Q: A tyrosine sits on a helix in this site, just before a stretch rich in glutamates. The target is a DUF4325 domain-containing protein from Capnocytophaga: METKKQHLIVKNIIDSDLAVSSDDGKKVYQAIVEALRRENIVELDFQGITIVITAFLNMAIGKLYQDFKGDFLNLHLKLVNVDDKDKALFKMVATYAKEYFANQEAFEQAVEEIL

The starting binder is a nanobody: QVQLVESGGGSVQAGGSLRLSCAASGYIFLIIVTAWFRQAPGKGDERVAVITSSRGTTNYADSVKGRFTISQDNAKNTVYLQMNSLKPEDTALYYCASVTLTESFRFELNWGQGTQVTVSS

In silico complex, binder last:
Amino acid sequence: METKKQHLIVKNIIDSDLAVSSDDGKKVYQAIVEALRRENIVELDFQGITIVITAFLNMAIGKLYQDFKGDFLNLHLKLVNVDDKDKALFKMVATYAKEYFANQEAFEQAVEEIL
Amino acid sequence: QVQLVESGGGSVQAGGSLRLSCAASGYIFLIIVTAWFRQAPGKGDERVAVITSSRGTTNYADSVKGRFTISQDNAKNTVYLQMNSLKPEDTALYYCASVTLTESFRFELNWGQGTQVTVSS
Repeated sequence: METKKQHLIVKNIIDSDLAVSSDDGKKVYQAIVEALRRENIVELDFQGITIVITAFLNMAIGKLYQDFKGDFLNLHLKLVNVDDKDKALFKMVATYAKEYFANQEAFEQAVEEIL
Repeated sequence: QVQLVESGGGSVQAGGSLRLSCAASGYIFLIIVTAWFRQAPGKGDERVAVITSSRGTTNYADSVKGRFTISQDNAKNTVYLQMNSLKPEDTALYYCASVTLTESFRFELNWGQGTQVTVSS
């Protein structure tokens, strides 16, 4: 199987310059998962996106940590044309999602015992 | 805010079956744990079944083991309680509770209003 690069343009996937809904986040998530399961390198391009919020990013990016290890994502998912004003938000989303999914069994067990 | 709505309650004769549903709606990133509780007339609350979302680990009260089965459909954000071999002692208000992770990565504990189950002898 030959490793390929896929260039995914967020604006084209969601047909909008506003990355603000979790439904659109899911569309991006599904496109990324499809490419990563074929072991392709994904270049996710935010050109033309004017607004990004946590609801979108948690679904598009954060959810990937449920399916893939952080080291794998670091090597196979590249974010390009992210506006400087949004970079801290992207880092926060990735950090929280990575932490949750790395500890998911312990969190679920603790919650079950309290509920 | 996340909301839980139960359905599927009703009246049935002893030995019968019912299937309850707990449907979650709202800005949900992930459901973590869902439990079914019941409150019989003049009694305190009893946790009858619990399921963890990612692993599907289940746990049951001794009073319902072998008769009740909890299951989930994560695509629909819905948890089910299949109740078989029902006894008059199972008569209660059945309600669900879930801990969810919202789309803003906050934990919420939410409770449903409940659905009545009545088992006649």

How do they meet?

A: Numbering sequentially along each chain, with no antibody scheme, that tyrosine is target Y100, and binder L30 and L101 rest against it. CDR1 and CDR3 also reach target N58, while CDR2 faces target E105, E108 and E112. Every structure here, and every gain, loss or tie, is computed rather than measured.

Q: Is binding lost with L30I/R55E/F105M?

A: Yes, predicted binding declines sharply. In the baseline, binder L30 touches target Y100, R55 forms a salt bridge with target E105, and F105 lies against target N58, Y96 and A97. The variant has no reliable pose. Charge repulsion at position 55 is plausible, but no substitution is isolated.

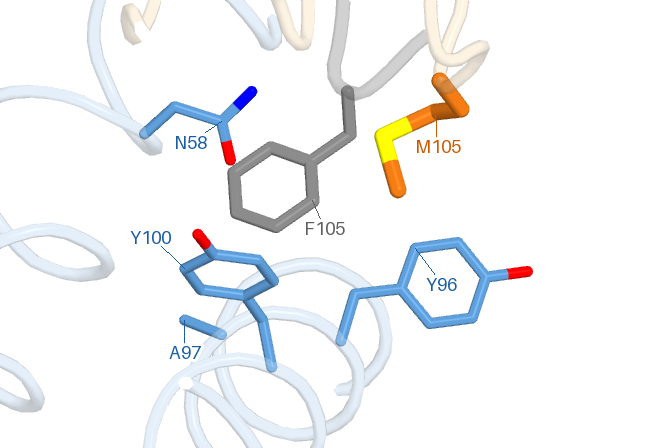
F105M overlaid on the earlier pose, with the old side chain gray, the new one orange, and target N58, Y96, A97 and Y100 blue. Here and below, any dashes link polar atoms that lie close in one sampled model; the discussion ignores those that don't recur across predictions.

Q: How does binding shift, if at all, with I32F/A97T/F105Y?

A: It shifts far downward in the prediction. Binder I32 originally meets target E108 and V111, and A97 grazes target L115. All three side chains grow, so crowding is possible, but the variant cannot be placed with confidence.

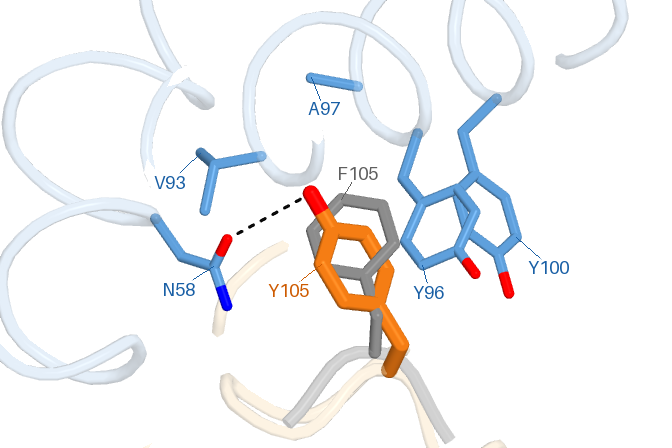
F105Y beside target N58, Y96, A97 and Y100.

Q: Is L101F/F105W an upgrade?

A: No, more of a predicted sidegrade, so the baseline stays. Binder position 101 still touches target Y100, and W105 hydrogen-bonds to target N58 and reaches Y100. Losses elsewhere, including binder E103's bond to target S22, may offset that.

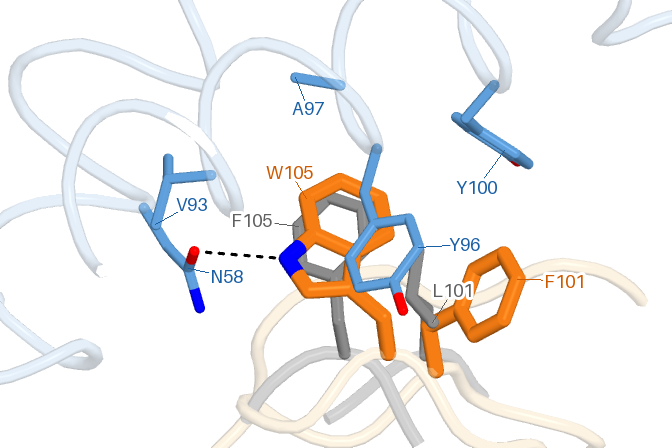
L101F/F105W near target N58, Y96 and Y100.

Q: Tell me if I32V/T52R/F107P compromises binding.

A: It doesn't; it strengthens predicted binding and becomes the baseline. Binder R52 keeps threonine's contact with target E108, reaches Q109 and forms a salt bridge with E112, a plausible match for this acidic helix. The smaller V32 adds target F107, while binder position 107 has no stable contact before or after. The credit cannot be divided.

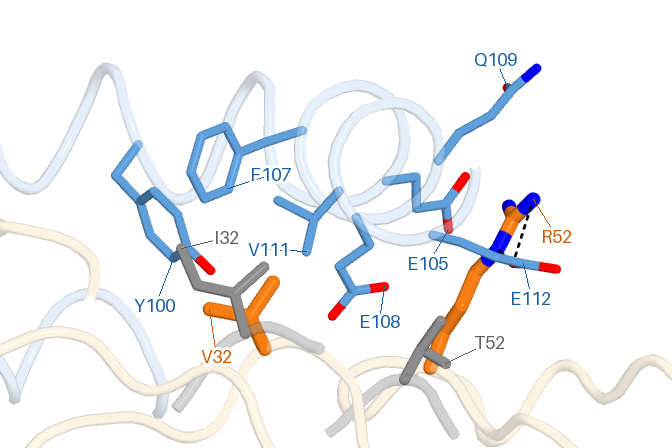
I32V/T52R against target F107, E108, Q109, V111 and E112.

Q: Is binding lost with I31P/L109S?

A: No, the prediction shows a gain, and both substitutions carry forward. Binder P31 just brushes target E108, where isoleucine has no lasting contact, and S109 gives up a faint touch on target L115. These contacts explain little, though proline might steady CDR1.

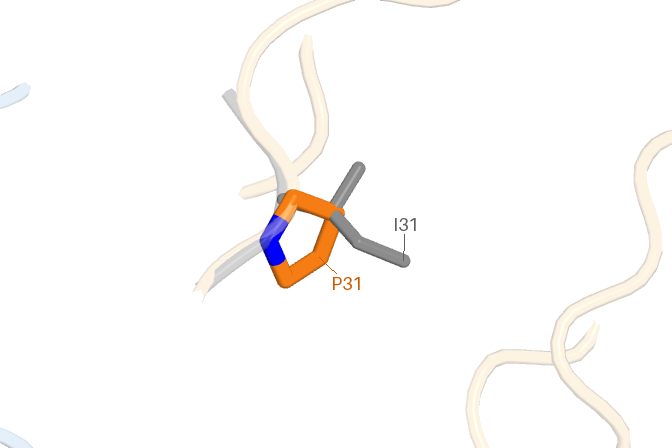
I31P, with no target residue close enough to draw.

Q: Which way does binding move, if at all, with F29V/F105W?

A: Upward, as modelled, making this the baseline. Binder V29 keeps target N58 and M59 but releases K63. W105 retains phenylalanine's contacts, adds target G62, Y96 and F101, and hydrogen-bonds to N58. The larger indole may fill this area better, though its earlier tie alongside L101F cautions against crediting it alone.

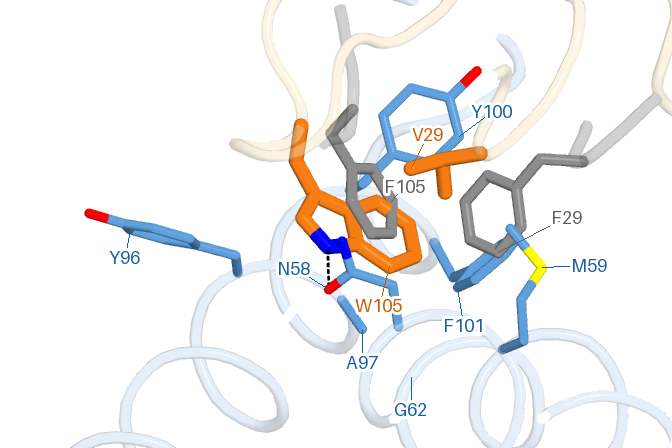
F29V/F105W among target N58, M59, G62, Y96, Y100 and F101.

Q: Is V29L/V50P/R52D an upgrade?

A: No, a large predicted downgrade, with a shifted pose. Binder D52 loses arginine's contacts, including the bridge to target E112, and brings negative charge toward the glutamates. L29 drops target M59, and P50 trades target E112 for L115. Repulsion and backbone strain could both contribute.

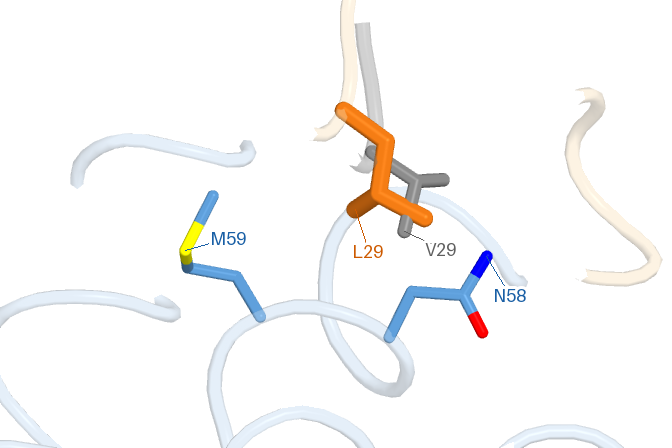
V29L beside target N58 and M59.

Q: Tell me if Y27H/A97T compromises binding.

A: Yes, predicted binding is compromised. Binder Y27 lies against target S22, A55 and M59 and hydrogen-bonds to N58. Histidine holds none of these, perhaps for lack of reach. Binder position 97 still only grazes target L115.

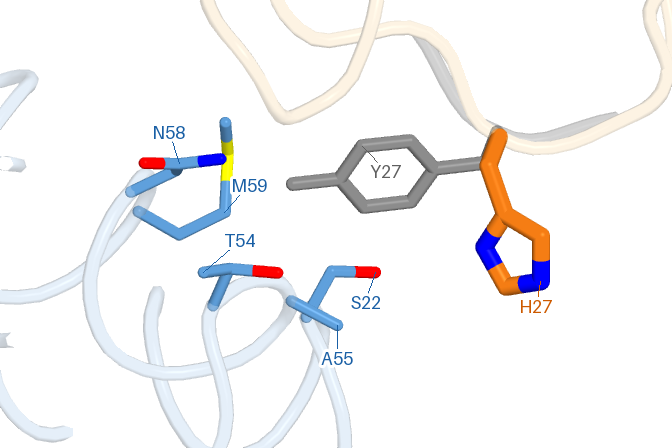
Y27H near target S22, A55, N58 and M59.

Q: Is binding lost with R55Q/N59D/E103D?

A: Yes, computed binding falls steeply. Binder Q55 reduces the salt bridge with target E105 to a hydrogen bond, and D59 loses the bond to target E112. Both make CDR2 less positive, which probably suits the acidic helix poorly. The shorter D103 stays near target T54 but loses the bond to A55's backbone.

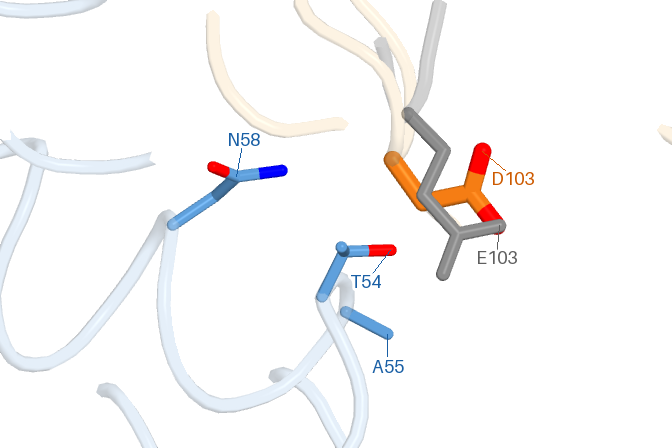
E103D beside target T54, A55 and N58.

Q: Can you tell me how binding shifts with Y27W/S53T?

A: It is predicted to shift downward. Binder W27 loses all of tyrosine's steady contacts, suggesting that a bigger ring is no substitute for its shape and hydroxyl. T53 preserves the backbone hydrogen bond to target E108.

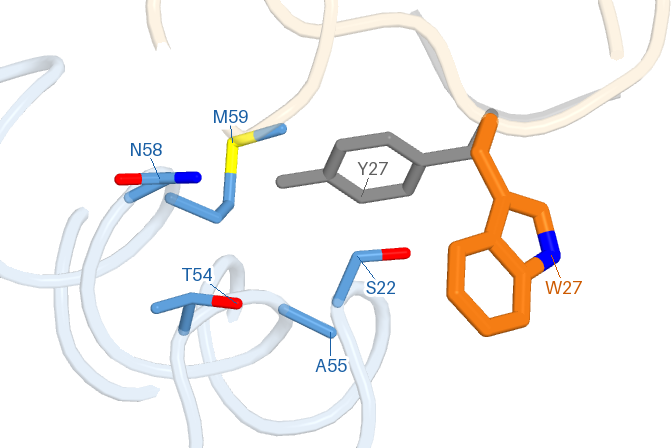
Y27W near target S22, A55, N58 and M59.

Q: Is N59L/E103G an upgrade?

A: No, a severe downgrade in the prediction. Binder L59 cannot make asparagine's hydrogen bond to target E112. G103 keeps its backbone bond to target N58 but has no side chain to hold T54 and A55. Either polar loss could matter.

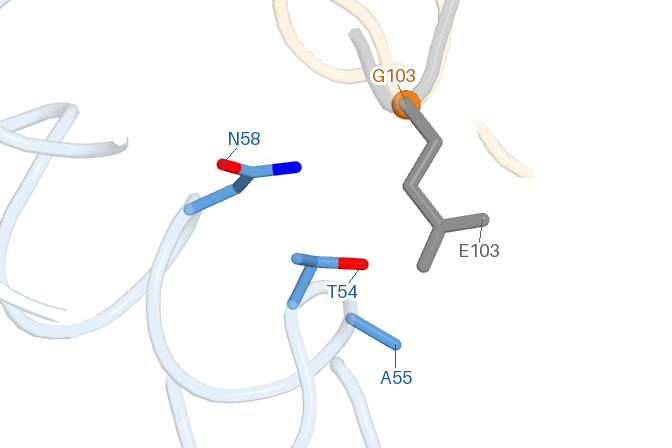
E103G beside target T54, A55 and N58.

Q: Tell me if I28M/A35I compromises binding.

A: Yes, modelled binding suffers badly. Binder M28 loses a marginal touch on target M59. I35 presses on target L115, which alanine only skims, but binder V33 loses target E108 and V111. The added bulk may hold the helix away.

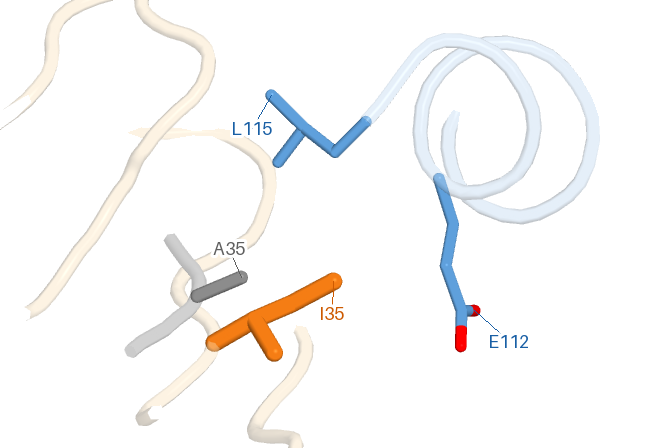
A35I near target E112 and L115.

Q: Is binding lost with S104D/W105G?

A: Yes, predicted binding drops greatly, and no dependable pose remains. Binder S104 only brushes target Y96, whereas W105 spans target N58, G62 and the aromatic patch around Y100. Removing the indole is the likelier cause, though it is not isolated.

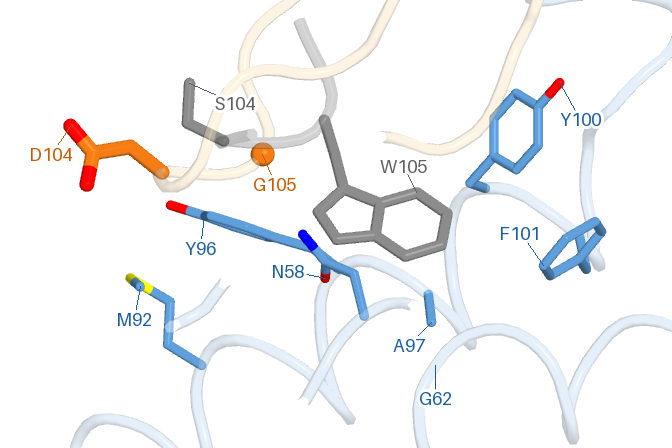
S104D/W105G among target N58, G62, Y96, Y100 and F101.

Q: How does binding respond to V29P/S53T?

A: It is expected to weaken. Binder P29 loses valine's contact with target N58 and scarcely reaches M59, while T53 keeps its backbone bond to target E108. Proline may fit poorly, but both variants carrying S53T decline, so threonine may share the blame.

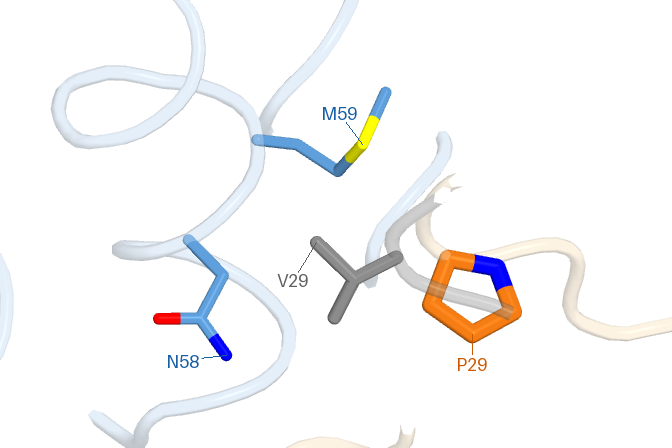
V29P beside target N58 and M59.

Q: Is Y27F/L101Q/S104K an upgrade?

A: No, a major computed downgrade. Lacking the hydroxyl, binder F27 loses the bond to target N58 and keeps only S22. Q101 still meets target Y100, with a more polar side chain, and K104 exchanges a faint touch on target Y96 for one on T54. All three replacements of binder Y27 shed contacts, though none is made alone.

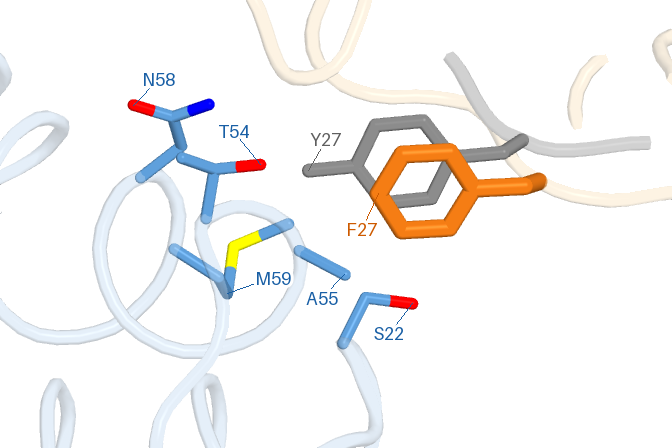
Y27F near target S22, A55, N58 and M59.

Q: Tell me if S53K/N59G/L101Y compromises binding.

A: Yes, heavily, by the prediction. In the baseline, binder S53 and N59 bond to target E108 and E112, and L101 touches target Y100. Glycine removes a bonding group and the other two add bulk, but without a trustworthy pose the cause stays open.

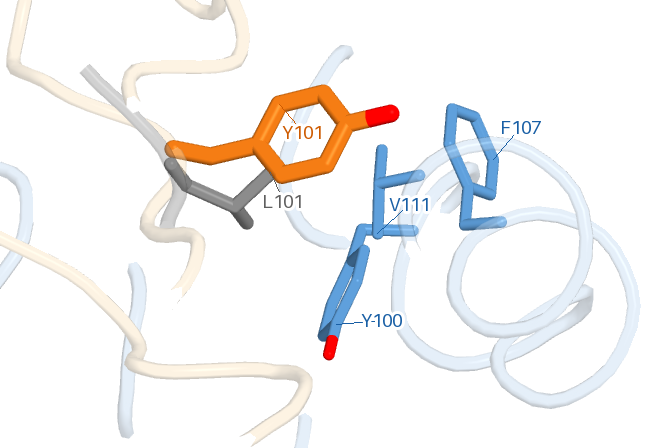
L101Y near target Y100, F107 and V111.

Q: Is binding lost with V32I/S54N?

A: Yes, modelled binding declines sharply. Binder I32 loses target F107, while N54 swaps serine's two hydrogen bonds to target E108 for one to E105. Binder V33 and R52 also lose target E108, suggesting that small side chains let this helix sit close.

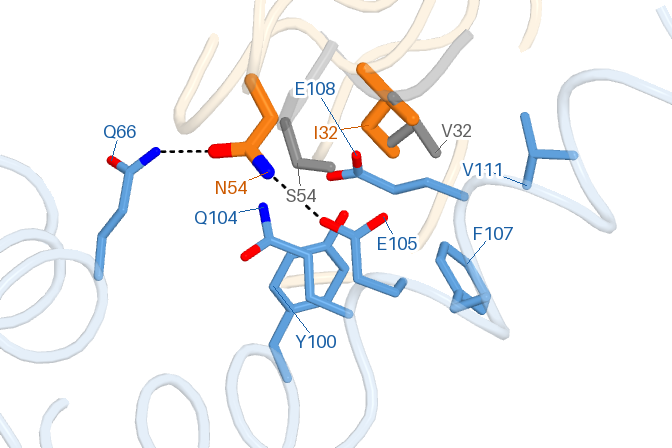
V32I/S54N against target Q104, E105, F107, E108 and V111.

Q: How does binding shift, if at all, with S53H/L101V?

A: Downward, as computed. Binder H53 loses the backbone bond to target E108, and R55 loses packing against target E105, perhaps because histidine disturbs CDR2. The shorter V101 still touches target Y100.

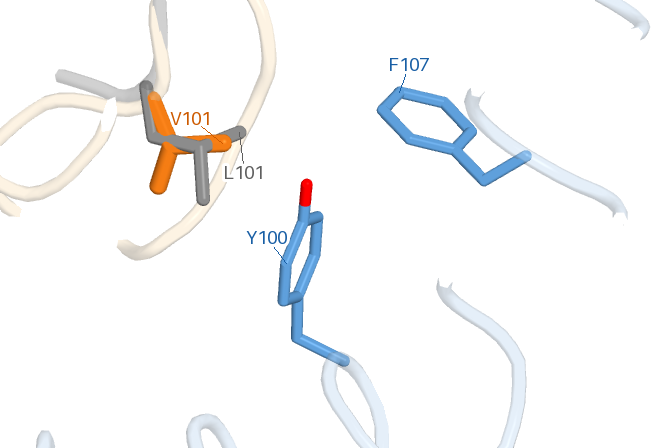
L101V beside target Y100 and F107.

Q: Which design comes out best overall?

A: The one carrying F29V/I31P/I32V/T52R/F105W/F107P/L109S. It has a confidently modelled interface and is predicted to bind far better than the start: QVQLVESGGGSVQAGGSLRLSCAASGYIVLPVVTAWFRQAPGKGDERVAVIRSSRGTTNYADSVKGRFTISQDNAKNTVYLQMNSLKPEDTALYYCASVTLTESWRPESNWGQGTQVTVSS

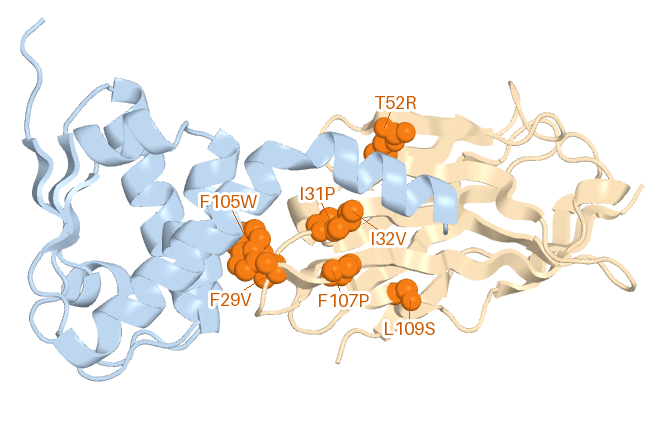
The whole complex, with the target pale blue, the binder pale orange, and side chains that differ from the start as orange spheres.

Q: What does this target want from a binder?

A: Because the substitutions come in groups, single-position preferences are inferences. Around target N58 and Y100, the predictions favor binder Y27 and W105, rings that both pack and hydrogen-bond, supported by hydrophobic V29, L30 and L101. They also favor binder E103, long enough to bond to target T54 and A55.

Along the acidic helix, they favor positive binder residues at R52 and R55, hydrogen bonding from S53, S54 and N59, and compact V32 and V33 against target V111. They argue against acidic substitutions in CDR2, extra bulk at binder positions 32, 35, 53 and 54, replacing Y27, and stripping the side chains from 103 or 105.